# Fitting a minibinder to the surface of a cupin

The surface this binder covers on its target, a cupin protein, is made mostly of strands and loops. Isoleucines, a proline and a tryptophan form a nonpolar patch, bordered by aspartates, an asparagine and a glutamine. The binder, 74 residues long, meets it with strands and loops of its own.

Target sequence: MKIFDLDKTNAIKVDNYNSLGFYINRITSIDSKVMINFAHLEPNGIIGSHKASVNQMLIVVSGAGWVKSDNNPFIPITKNQVIFFNAGELHETKSDNGMTALIIESPDLKDDFLV

Starting binder: MRLRLLKAEADERGRYATLSYRDDDGRSYAGYLYRQGKRARLNIFKLDADGAVIERVRLSPADLDAELERLAAQ

A model of the two together, with the target as the first chain:
Amino acid sequence: MKIFDLDKTNAIKVDNYNSLGFYINRITSIDSKVMINFAHLEPNGIIGSHKASVNQMLIVVSGAGWVKSDNNPFIPITKNQVIFFNAGELHETKSDNGMTALIIESPDLKDDFLV
Amino acid sequence: MRLRLLKAEADERGRYATLSYRDDDGRSYAGYLYRQGKRARLNIFKLDADGAVIERVRLSPADLDAELERLAAQ
Repeated sequence: MKIFDLDKTNAIKVDNYNSLGFYINRITSIDSKVMINFAHLEPNGIIGSHKASVNQMLIVVSGAGWVKSDNNPFIPITKNQVIFFNAGELHETKSDNGMTALIIESPDLKDDFLV
Repeated sequence: MRLRLLKAEADERGRYATLSYRDDDGRSYAGYLYRQGKRARLNIFKLDADGAVIERVRLSPADLDAELERLAAQ
């Protein structure tokens, strides 16, 4: 798995259209089919261990939790973080106090904007 | 506040390392060291007594650079 922060340090200032104080993190761009879901993980909730069928991004919107990949230890995650799972990667997510996340899935999902 | 590194364990592919810290009051912290682009990055999270994540710790730029340098010597 790969880990990315969505913070202002990695953001691009945008002043098009007379915009002020506006910054963006580019996440991904794809021209093919994509599934986007908003996930709700209750306190003590678990997204059970399974293999990613396609490339996947988990983008934490609120709360905090833990994520693991394959046989590696859990790492803590919180809002404004992106976890990228490769297709075929075994992954599990849990939250002690609840978490919300955006889940983006596509065979063509790429992470090259997040660098 | 001072954090003592208790454990660092690299993932199987060397893409990130999991970290455990403790402060002078005995509170536990979990963290990870990773790369985003060509930069090494460090995230540290304060845990409650039951091991739940409370919040992300915000290090000053100087404290962050010092810890990154220390971890690179490991």

All structures here are computed models, and the binding outcomes are predicted from them, not measured. Each mutant is made from the best design so far, the incumbent, and compared with it.

## Around the nonpolar patch

What happens when G51P puts a proline into a binder loop?

Prediction: The mutant ranks lower than the incumbent. Binder Gly51 only grazes target Trp66 and Asp96, yet with proline the complex cannot be modelled reliably. Since there is little contact to lose, the loop may need a backbone shape that glycine allows and proline's ring forbids.

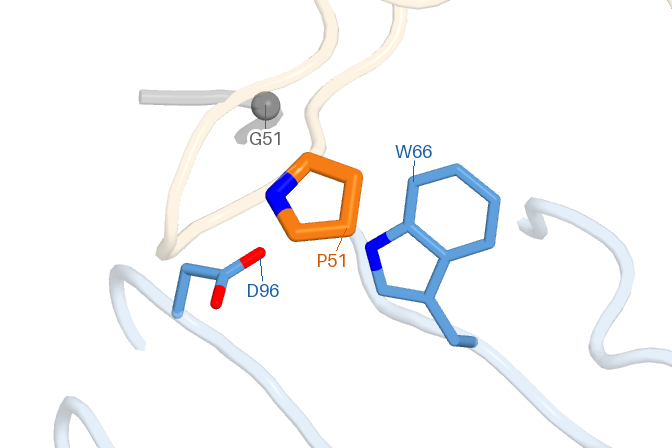
G51P laid onto the earlier design's pose, with the old residue gray, the new one orange, and target Trp66 and Asp96 blue. Each close-up shows one of several predicted models, with close polar atoms joined by dashes; the text counts only contacts that most of the models share.

Does it matter if Q36N shortens an amide side chain on the binder's third strand?

Prediction: The rank is about the same, and the incumbent stays. Binder Gln36 lies against target Phe4 and hydrogen-bonds to the backbone of target Asp5 and Leu114, whereas asparagine just brushes target Phe4 and Val115. Neighbouring contacts rearrange, so those bonds may be either dispensable or compensated for.

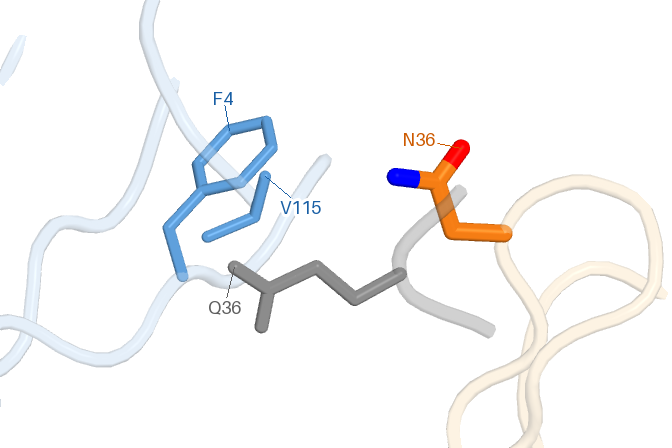
Q36N near target Phe4 and Val115, with the old binder laid onto the new pose.

And if A30S adds a hydroxyl on the same strand?

Prediction: The rank is essentially unchanged, so alanine stays. Both residues rest on target Trp66 and Pro76, and small contact gains elsewhere make no evident difference. Either small side chain seems to fit.

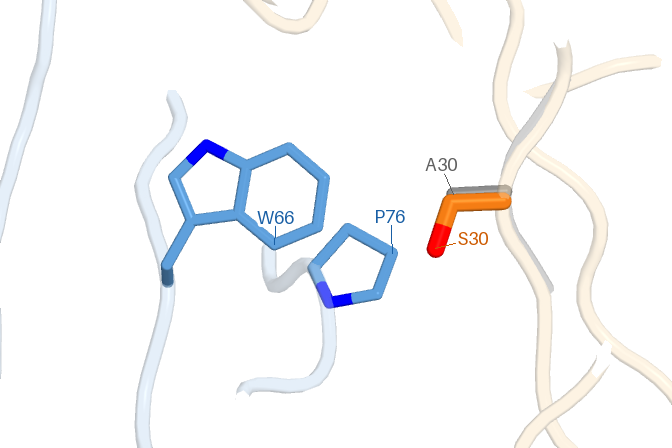
A30S beside target Trp66 and Pro76.

## Charged edges and the strands between them

What does R56N, on the binder's fifth strand, do?

Prediction: This mutant is expected to be a far weaker binder. Binder Arg56 forms a salt bridge with target Asp5, and with asparagine no dependable binding arrangement emerges. The short, neutral amide probably lacks both the reach and the charge to replace it.

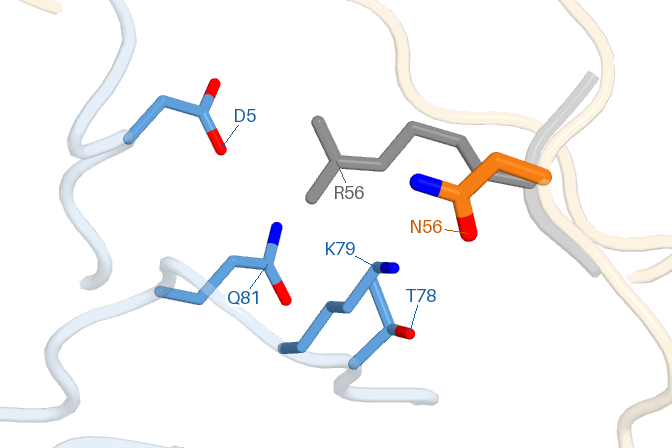
R56N with target Asp5, Thr78, Lys79 and Gln81.

How does an aromatic ring fare on the fourth strand, in R41Y?

Prediction: It ranks lower. Binder Arg41 lies against target Asp5 and forms salt bridges with both it and target Asp7. The mutant cannot be placed with confidence, plausibly because tyrosine offers this acidic pair no positive charge.

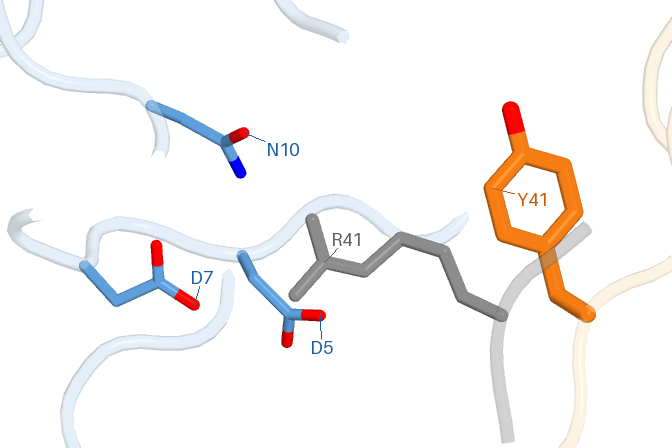
R41Y with target Asp5, Asp7 and Asn10.

Suppose E12L makes an acidic loop position nonpolar. What follows?

Prediction: A weaker binder is expected. Binder Glu12 makes a backbone hydrogen bond with target Asn72, and the mutant's position on the target is uncertain. Leucine could in principle keep a backbone bond, so the trouble may be a greasy side chain in polar surroundings.

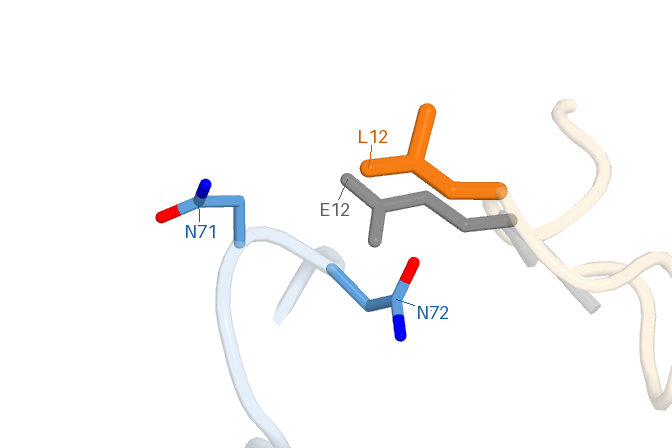
E12L beside target Asn71 and Asn72.

What about F45K, which trades a ring for a charge on the fourth strand?

Prediction: The mutant ranks lower. Binder Phe45 covers target Pro76 and Thr78, while the lysine version yields no trustworthy complex. A flexible, charged chain is probably a poor substitute for a flat nonpolar face against proline.

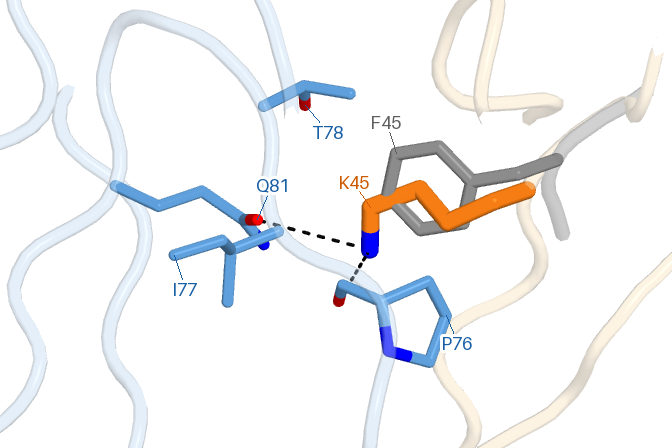
F45K with target Pro76, Ile77, Thr78 and Gln81.

How does R41Q, a polar but neutral change on the fourth strand, compare?

Prediction: It is expected to be a weaker binder than the incumbent. Glutamine cannot reproduce the salt bridges to target Asp5 and Asp7, and the model settles on no reliable placement. Together with the tyrosine result, this suggests that hydrogen-bonding ability alone is insufficient here.

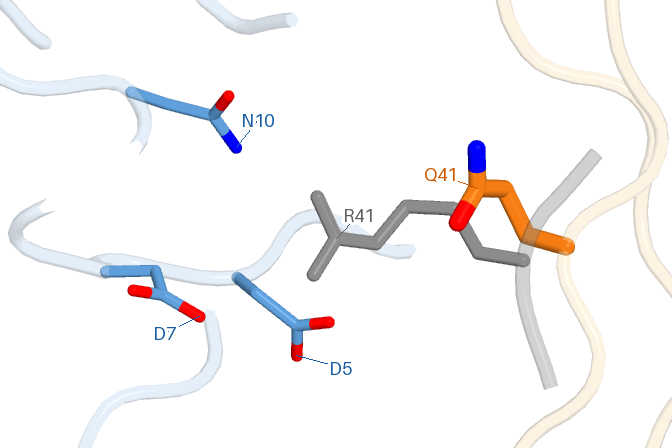
R41Q with target Asp5, Asp7 and Asn10.

What if E12D keeps the loop's negative charge on a shorter side chain?

Prediction: The mutant ranks higher and becomes the incumbent. Binder Asp12 retains the backbone hydrogen bond with target Asn72 and adds another bond to that residue, while binder Glu9 comes against target Pro73. The shorter chain seems to position its carboxylate well enough to outweigh the nearby like charge of target Asp70.

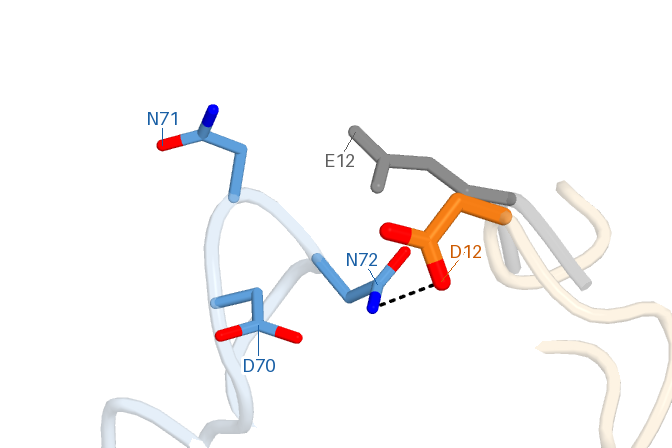
E12D with target Asp70, Asn71 and Asn72.

With E12D in place, what comes of N43S on the fourth strand?

Prediction: A stronger binder is expected, and E12D/N43S is the new incumbent. Binder Asn43 makes only glancing contact with target Asp5 and Gln81, but serine hydrogen-bonds to that glutamine. Binder Tyr32 also gains a bond to the backbone of target Pro76, and binder Tyr34 and Phe45 settle against target Asp5 and Ile77 respectively, though binder Glu9 leaves target Pro73. The smaller residue may let the strands seat more closely.

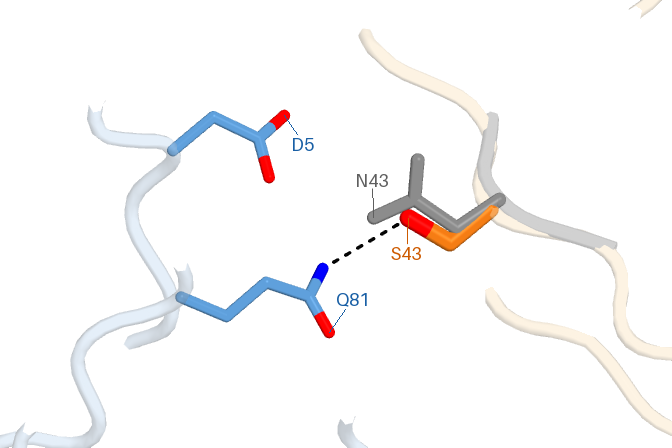
N43S with target Asp5 and Gln81.

Two residues along, how does F45T fare?

Prediction: It ranks far lower. Binder Phe45 now spans target Pro76, Ile77 and Thr78, and threonine reaches only the proline. The bond from binder Ser43 to target Gln81 disappears too. Threonine generally suits strands, but like lysine it lacks the broad nonpolar face this position appears to need.

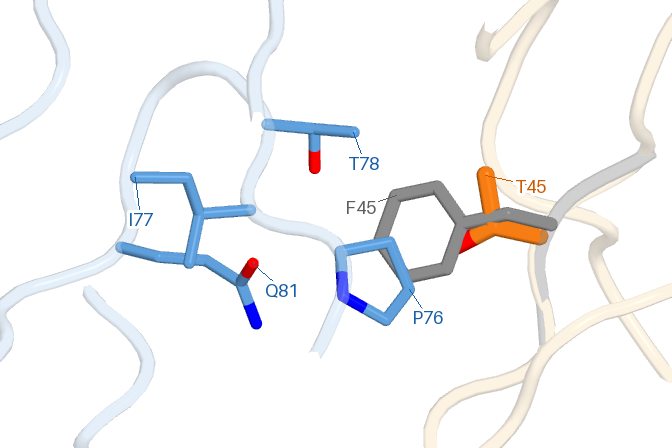
F45T with target Pro76, Ile77, Thr78 and Gln81.

## Around the target's amino terminus

What is the effect of R15V, in a binder loop?

Prediction: The mutant is expected to be a far weaker binder. Binder Arg15 lies against target Lys2, and with valine no convincing complex forms. Removing a positive charge beside a lysine might look helpful, so the contacts explain this poorly. Arginine's length or its effect on loop shape may matter more.

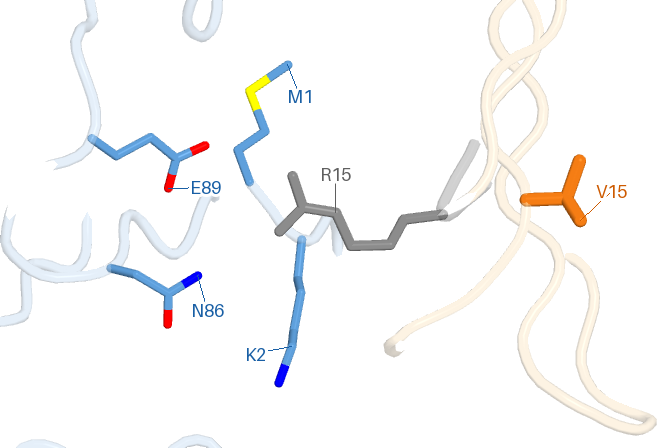
R15V laid onto the earlier design's pose, with target Met1, Lys2, Asn86 and Glu89.

How does R41Y behave on the E12D/N43S background?

Prediction: Here it ranks far lower. The salt bridges to target Asp5 and Asp7 give way to a faint touch on target Val115. Binder Tyr16 loses target Ile3, and binder Tyr32 and Tyr34 lose hydrogen bonds to target Pro76 and Asp5, suggesting that the arginine steadies the wider interface.

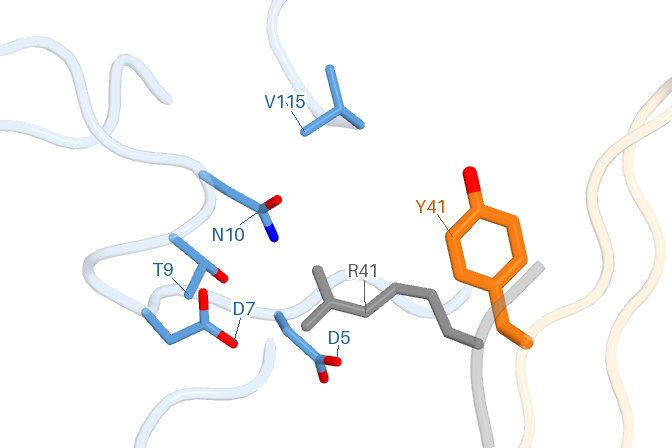
R41Y with target Asp5, Asp7, Thr9, Asn10 and Val115.

What happens when A17L enlarges a side chain on the second strand?

Prediction: This mutant ranks higher, making E12D/A17L/N43S the incumbent. Neither alanine nor leucine keeps a steady contact with the target, and the gain in contact comes elsewhere, between binder Arg39 and target Thr9. Leucine might improve the binder's own packing, but the contacts do not establish a cause.

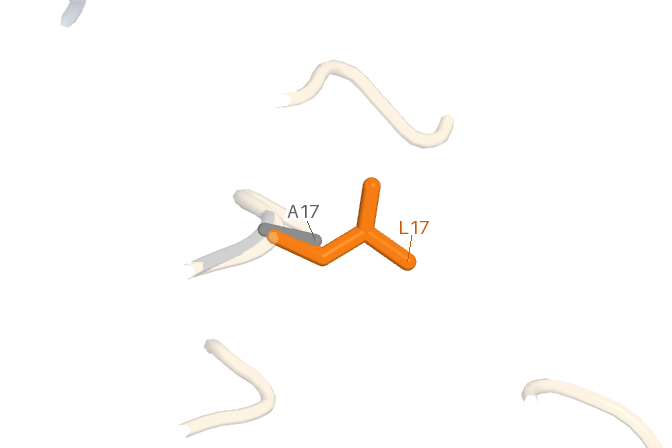
A17L, with no target residue close enough to be drawn.

And a larger ring on the third strand, with Y32W?

Prediction: It is expected to be a weaker binder. Binder Tyr32 nestles against target Ile3, Ile75 and Pro76, and hydrogen-bonds to target Gln81 and the proline's backbone. Tryptophan keeps the isoleucines and the backbone bond but loses the proline packing and the glutamine bond. Tyrosine's size and hydroxyl seem better matched to this partly polar spot.

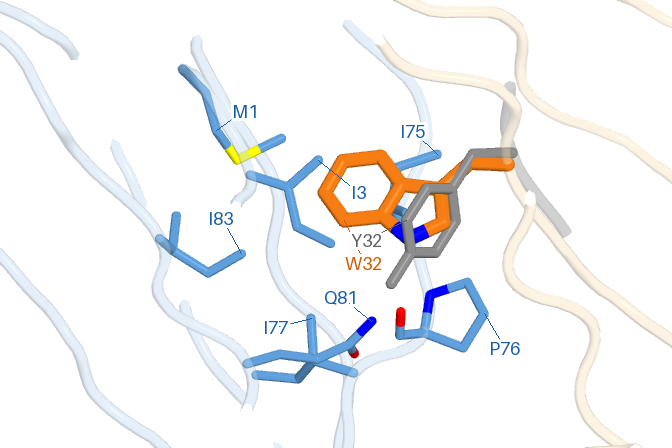
Y32W among target residues including Ile3, Ile75, Pro76 and Gln81.

What does S43Y do by putting a ring on the fourth strand?

Prediction: The mutant ranks lower. Binder Tyr43 exchanges serine's bond to target Gln81 for packing and a hydrogen bond with target Asp5. Despite some gains elsewhere, binder Arg15 and Tyr16 lose their contacts with target Lys2 and Ile3. The bulk may shift the binder, which fits serine also outranking asparagine.

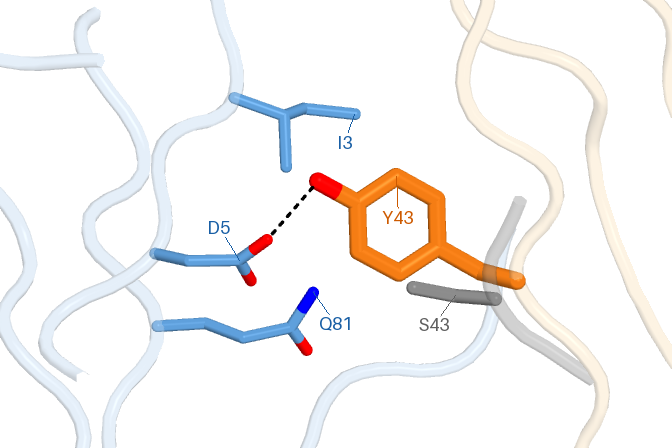
S43Y with target Ile3, Asp5 and Gln81.

With A17L also present, where does R41Y rank?

Prediction: It ranks lower than the incumbent. Tyrosine again merely skims target Val115, and the salt bridges to target Asp5 and Asp7 are gone. New packing elsewhere, such as binder Val53 against target Pro76, apparently cannot make up for the missing charge.

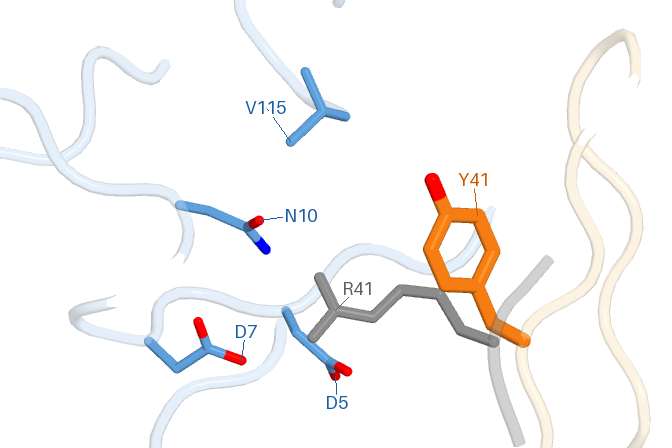
R41Y with target Asp5, Asp7, Asn10 and Val115.

What if Y16R replaces a loop aromatic with a positive charge?

Prediction: A far weaker binder is expected. Binder Tyr16 lies across target Met1, Ile3 and Ile75, whereas arginine makes only a hydrogen bond to that methionine's backbone. Binder Asp12 also loses a bond to target Asn72. The likely cost is uncovering a nonpolar cluster that the ring fits well.

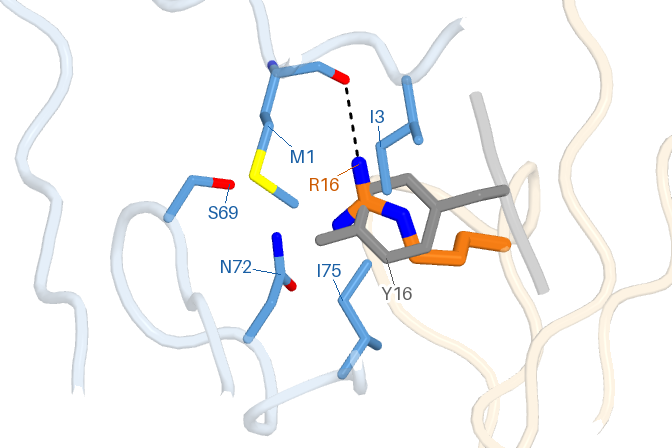
Y16R with target Met1, Ile3, Ser69, Asn72 and Ile75.

## The whole interface

The best design is E12D/A17L/N43S. It ranks far higher than the starting binder, and its interface is modelled with confidence.

Final binder: MRLRLLKAEADDRGRYLTLSYRDDDGRSYAGYLYRQGKRARLSIFKLDADGAVIERVRLSPADLDAELERLAAQ

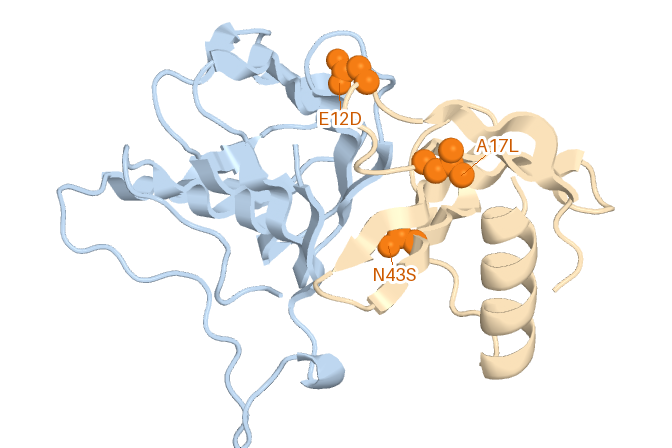
The final complex, with the target pale blue, the binder pale orange and the side chains changed by E12D/A17L/N43S as orange spheres.

So what does this target want? The predictions favor aromatic cover for its nonpolar patch: binder Tyr16 and Tyr32 over target Ile3 and Ile75, and binder Phe45 along target Pro76 to Thr78. They also favor long, positive side chains at the acidic edge, where binder Arg41 pairs with target Asp5 and Asp7, and binder Arg56 with target Asp5.

At the polar contacts they favor short side chains, with binder Asp12 bonding to target Asn72 and binder Ser43 to target Gln81. Leucine is preferred to alanine at binder position 17, perhaps indirectly, while binder positions 30 and 36 tolerate the conservative changes tried.

The changes to avoid in the binder, according to these predictions, are neutralizing Arg41 or Arg56, replacing Tyr16 or Phe45 with charged or small polar residues, and enlarging Tyr32 or Ser43. In the binder's loops, they disfavor leucine at position 12, valine at 15 and proline at 51, even though the original residues there have little contact with the target.